# Mutating a nanobody against a phosphoribosyltransferase domain

The target was a phosphoribosyltransferase domain-containing protein from Candidatus Nomurabacteria.

Target sequence: MNDLNSIGQKVNQFVIEHQAELADFDLVIGVSRGGLIPAALIAAKLDKPLIAAYIDRQNKVYLDKPEWIKDKKVLLVDDICRTGLTLSLIKKLAEEASPSLLKTFTLFCLSKSSFKTDYTTIIETDIKLPWD

Starting nanobody, numbered sequentially along the chain: EVQLLESGGGLVQPGGSLRLSCAASGRTFSNDDMAWFRQAPGKERELVSEISRSGRTKYADSVKGRFTISRDNSKNTLYLQMNSLKPEDTAVYYCNALVREGQVLTPYWGQGTLVTVSS

Every structure and binding effect described here was predicted by computation, not measured.

## CDR3 and the edge of a target strand

The first mutant, P107→V, gave a large predicted loss. P107, in the nanobody's CDR3 loop, had rested against target N59 and L89, and with valine there the nanobody could not be placed reliably. Proline restricts the backbone, so in this sequence background its ring may have helped hold the loop in position. The starting design remained the baseline.

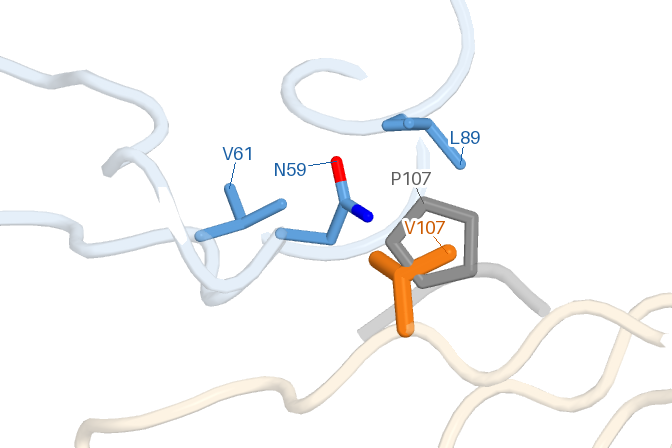
P107→V beside target N59, V61 and L89, with the old side chain in gray, the new one in orange and target residues in blue. Throughout, dashed lines are the polar contacts of just the one model drawn; the text goes by what most predictions agree on, which may be fewer bonds.

Combining E50→W, Q103→N and L105→V also brought a large predicted loss. E50, in CDR2, had formed a salt bridge with target K92, while Q103 had only grazed the target. L105 had packed against target strand residue V61 and shared a backbone hydrogen bond with it. Tryptophan cannot replace the salt bridge and valine has less reach than leucine, but no dependable complex emerged to show what mattered.

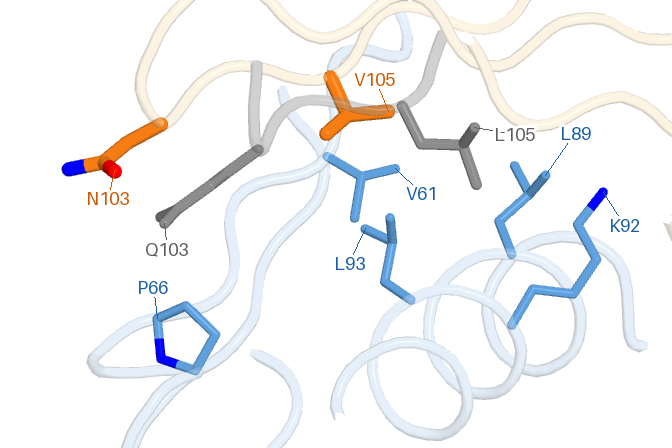
L105→V and Q103→N near target V61, P66, L89, K92 and L93.

## Around the target helix

A large predicted loss followed L98→F, R100→S, V104→T and P107→D. On the target helix, nanobody L98 had lain against L89 and K92, and nanobody R100 had paired with E96. V104 had touched target K60, and P107 target N59 and L89. The mutant's placement was uncertain. One possible cost was bringing a charged aspartate next to the target's nonpolar L89.

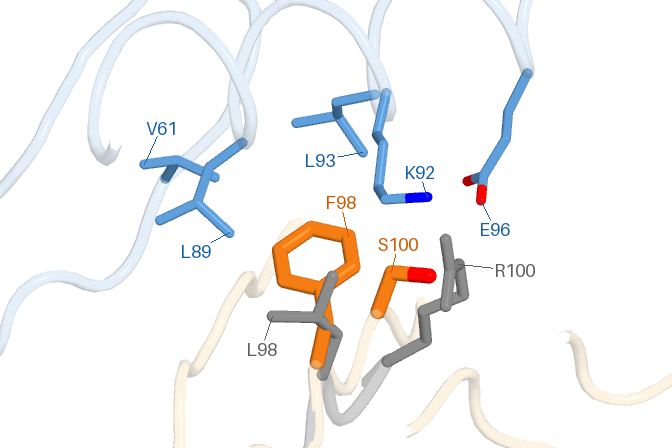
R100→S and L98→F, overlaid on the baseline's pose, with target L89, K92, L93 and E96.

On its own, E50→N produced a large predicted loss. E50 had offered a negative charge to target K92, whereas asparagine is neutral and shorter, and the mutant had no convincing binding mode. Because nothing else changed, the result suggested that this salt bridge helped anchor the nanobody.

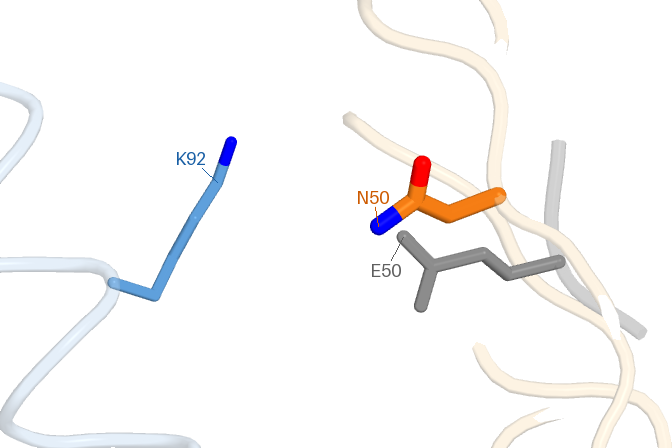
E50→N opposite target K92.

The mutant carrying R100→S, E101→Q and L105→V showed a large predicted loss. Serine could not reproduce the salt bridge from R100 to target E96, and valine shortened the side chain that had met target V61. E101 had only brushed target K60, making it a less obvious suspect. The new contacts could not be established.

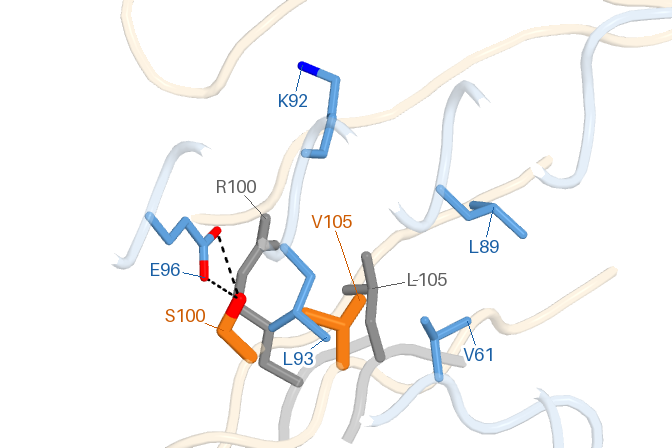
L105→V and R100→S with target V61, L89, K92, L93 and E96.

R53→A, L98→F, V104→Q and L105→V together led to another large predicted loss. Alanine removed the CDR2 charge that had paired with target E96. The other mutations altered side chains that had packed against target L89, K92, K60 and V61. With so much changed and no trustworthy complex, the cause remained open.

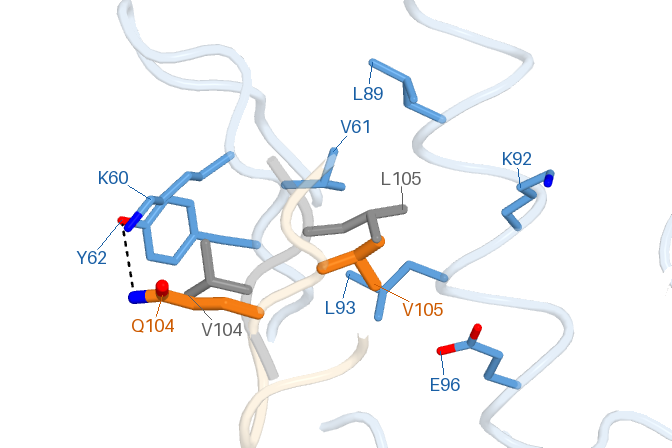
L105→V and V104→Q near target K60, V61, Y62 and L93.

The single mutation L98→V yielded a predicted gain and became the baseline. Leucine had touched target L89 and K92, while valine kept only L89. Farther along CDR3, E101 gained a salt bridge with target K60, Q103 settled against target P66, and L105 traded packing on target V61 for K92. T106 lost its packing on target K60, and nanobody D33 no longer sat close to the like-charged target E96. The smaller side chain probably let the loop seat itself better, so a residue that touched less could still improve the whole interface.

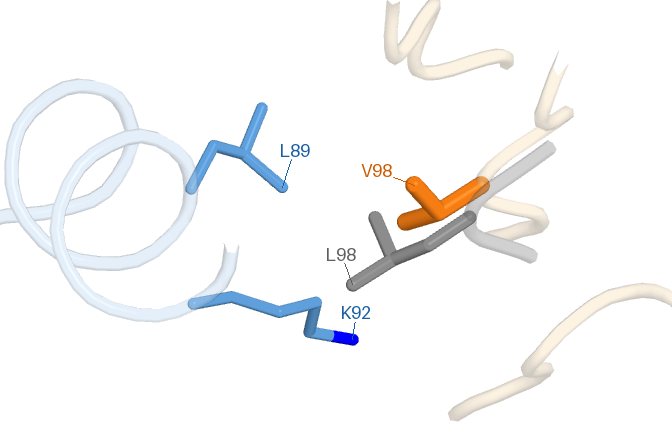
L98→V facing target L89 and K92.

## CDR3 between strand and helix

Against the new baseline, R100→Q, V104→I, L105→I and T106→S gave a large predicted loss. The salt bridge from position 100 to target E96 became a hydrogen bond. I104 still lay against target K60, and S106, like the threonine, made only glancing contact. I105 kept the backbone bond to target V61 and added packing on target V61 and L89 to that on K92 and L93. However, the salt bridges from nanobody E44 to target K112 and from E101 to target K60 disappeared. Broader packing may have failed to make up for the lost charge pairs.

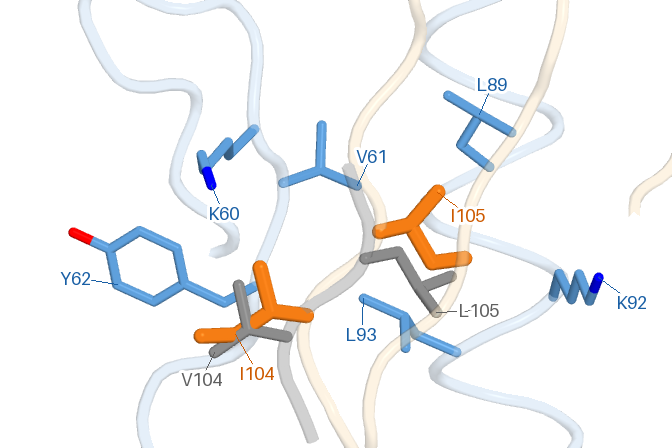
L105→I and V104→I among target K60, V61, Y62, L89, K92 and L93.

For E101→I, Q103→F, L105→R and P107→Y, the result was a large predicted loss. Isoleucine could not maintain the salt bridge with target K60, and aromatic rings replaced the residues lying against target P66, N59 and L89. No reliable arrangement was found. Arginine was plausibly a poor match for the site of L105, beside the target's positive K92 and nonpolar L93.

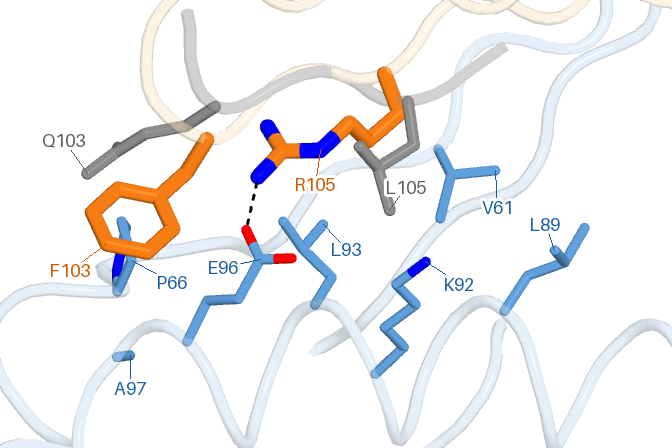
L105→R and Q103→F with target V61, P66, K92, L93 and E96.

S52→T, V98→L and V104→I amounted to a predicted loss, though a more moderate one. Position 52 had no consistent target contact before or after, and position 104 stayed against target K60. Restoring L98 restored its contact with target K92 and reversed the earlier rearrangement: E101 lost its salt bridge, Q103 its packing on target P66, and D33 again approached target E96. This reversal pointed to position 98, although the accompanying mutations could have contributed.

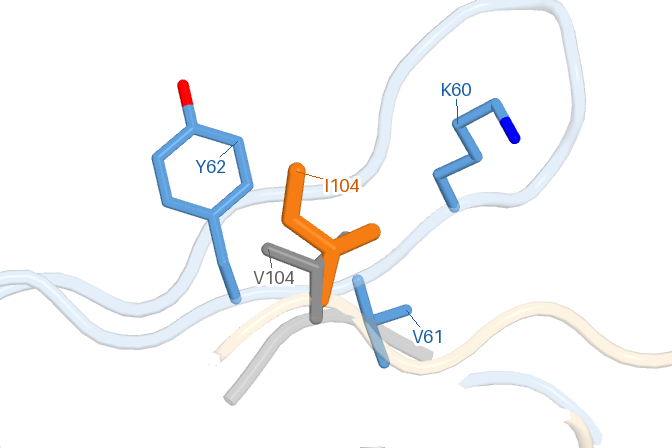
V104→I alongside target K60, V61 and Y62.

R100→F, Q103→L and P107→V delivered a predicted gain, and all three joined V98 in the baseline. F100 replaced the salt bridge to target E96 with packing on target K92 and E96, whose side chains offer nonpolar carbons below their charged tips. Nanobody R53 picked up a salt bridge to that glutamate. L103 kept the contact with target P66 and extended to E96 and A97. V107 stayed against target L89 and formed a backbone hydrogen bond with target N59, perhaps using the amide hydrogen that proline lacks.

Elsewhere, L105 regained its packing on target V61, while E44 parted from target K112 and E101 lost its salt bridge to target K60. No single mutation could be credited. Since P107→V alone had harmed the starting design, its effect apparently depended on the surrounding loop.

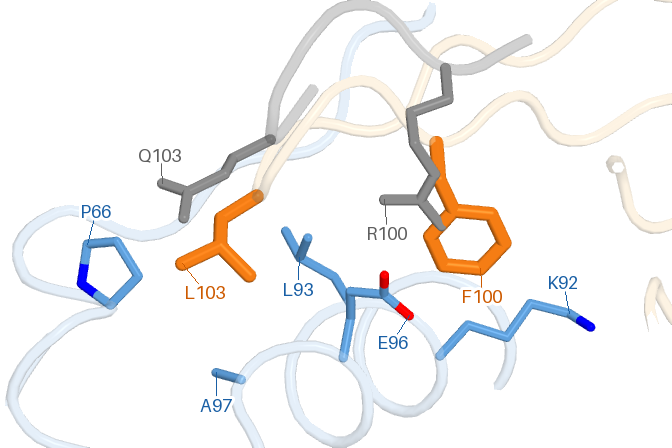
Q103→L and R100→F with target P66, K92, L93, E96 and A97.

## The CDR2 charges and the CDR3 side chains

Introducing E50→A, R53→E, L103→V and L105→K caused a large predicted loss. The CDR2 mutations removed the partners of target K92 and E96, and E53 could have repelled the latter. Valine shortened the side chain that had spanned target P66, E96 and A97, while lysine put a charge where L105 had met target V61 and L93. These remained possibilities, as the mutant had no well-defined position on the target.

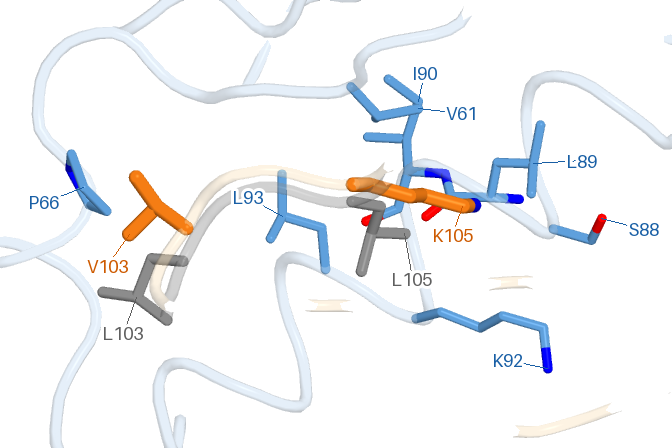
L105→K and L103→V, overlaid on the baseline's pose, near target V61, P66, L89, K92 and L93.

With E101→Y, L103→N, L105→I and V107→Q came a large predicted loss. Position 101 went from skimming target K60 to having no consistent contact. N103 retained target P66 but not E96 or A97, and Q107 retained target L89 but not the backbone bond to N59. I105 kept its backbone bond and its contact with target L93, while exchanging packing on target V61 for L89 and K92. E44 rejoined target K112 and V98 reached target K92, but these additions seemingly did not offset what CDR3 gave up.

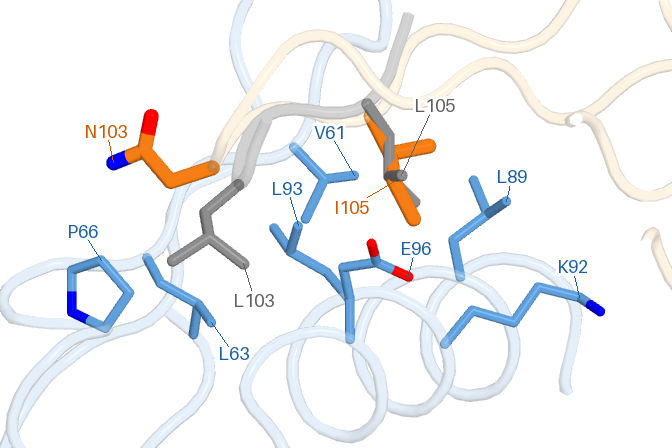
L105→I and L103→N among target V61, P66, L89, K92, L93 and E96.

V98→I, G102→Y, L105→V and T106→L likewise registered a large predicted loss. V98 had packed against target L89, G102 had grazed target E96, L105 had met target V61 and L93, and T106 had hydrogen-bonded to target K60. The new complex was too uncertain to interpret. Added bulk, or the removal of glycine's flexibility or threonine's hydroxyl, could have disturbed the loop.

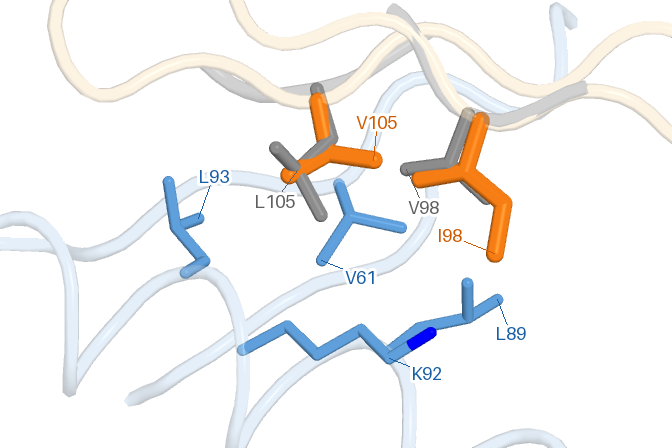
L105→V and V98→I beside target V61, L89, K92 and L93.

## CDR1 and the neighbors of target K60

F29→V, M34→R, V104→I and T106→S made a predicted gain and were carried forward. Neither CDR1 position, 29 or 34, touched the target consistently before or after. I104 packed against target K60, which V104 had only brushed in this baseline, and S106 preserved the hydrogen bond to that lysine. The longer isoleucine may have helped, but it had also appeared in two losing mutants, and the contacts could not explain any CDR1 contribution.

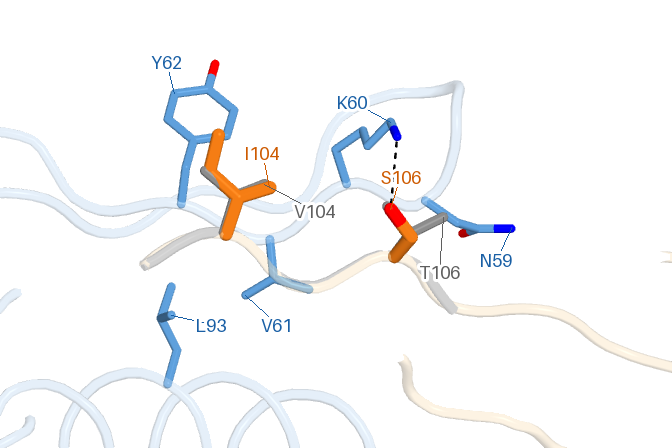
V104→I and T106→S with target N59, K60, V61, Y62 and L93.

## The interface as a whole

That mutant was the best design overall, a large predicted gain over the start. It carried F29→V, M34→R, L98→V, R100→F, Q103→L, V104→I, T106→S and P107→V.

Final nanobody: EVQLLESGGGLVQPGGSLRLSCAASGRTVSNDDRAWFRQAPGKERELVSEISRSGRTKYADSVKGRFTISRDNSKNTLYLQMNSLKPEDTAVYYCNAVVFEGLILSVYWGQGTLVTVSS

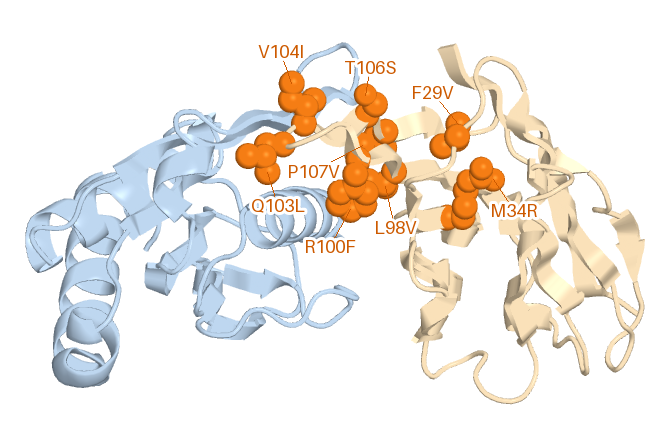
The final complex, with the target in pale blue, the nanobody in pale orange and side chains that differ from the start as orange spheres.

The predictions favored a binder that met the target helix with complementary charges: acidic D33 and E50 for target K92, and basic R53 for target E96. Nonpolar side chains completed that surface, with a compact V98 on target L89, an aromatic F100 across target K92 and E96, and L103 reaching target P66 and A97. Framework residues F37 and W109 covered target L85 but were never varied.

Along the target strand, the favored design made backbone hydrogen bonds from L105 to target V61 and from V107 to target N59. It surrounded target K60 with an acid at 101, a nonpolar side chain at 104 and a small hydroxyl-bearing residue at 106.

The predictions argued most directly against removing the charge of E50, keeping the larger leucine at 98, or introducing V107 into the otherwise unchanged starting loop. They also favored leaving L105 alone: every mutant that replaced it suffered a large predicted loss, although none changed that position in isolation.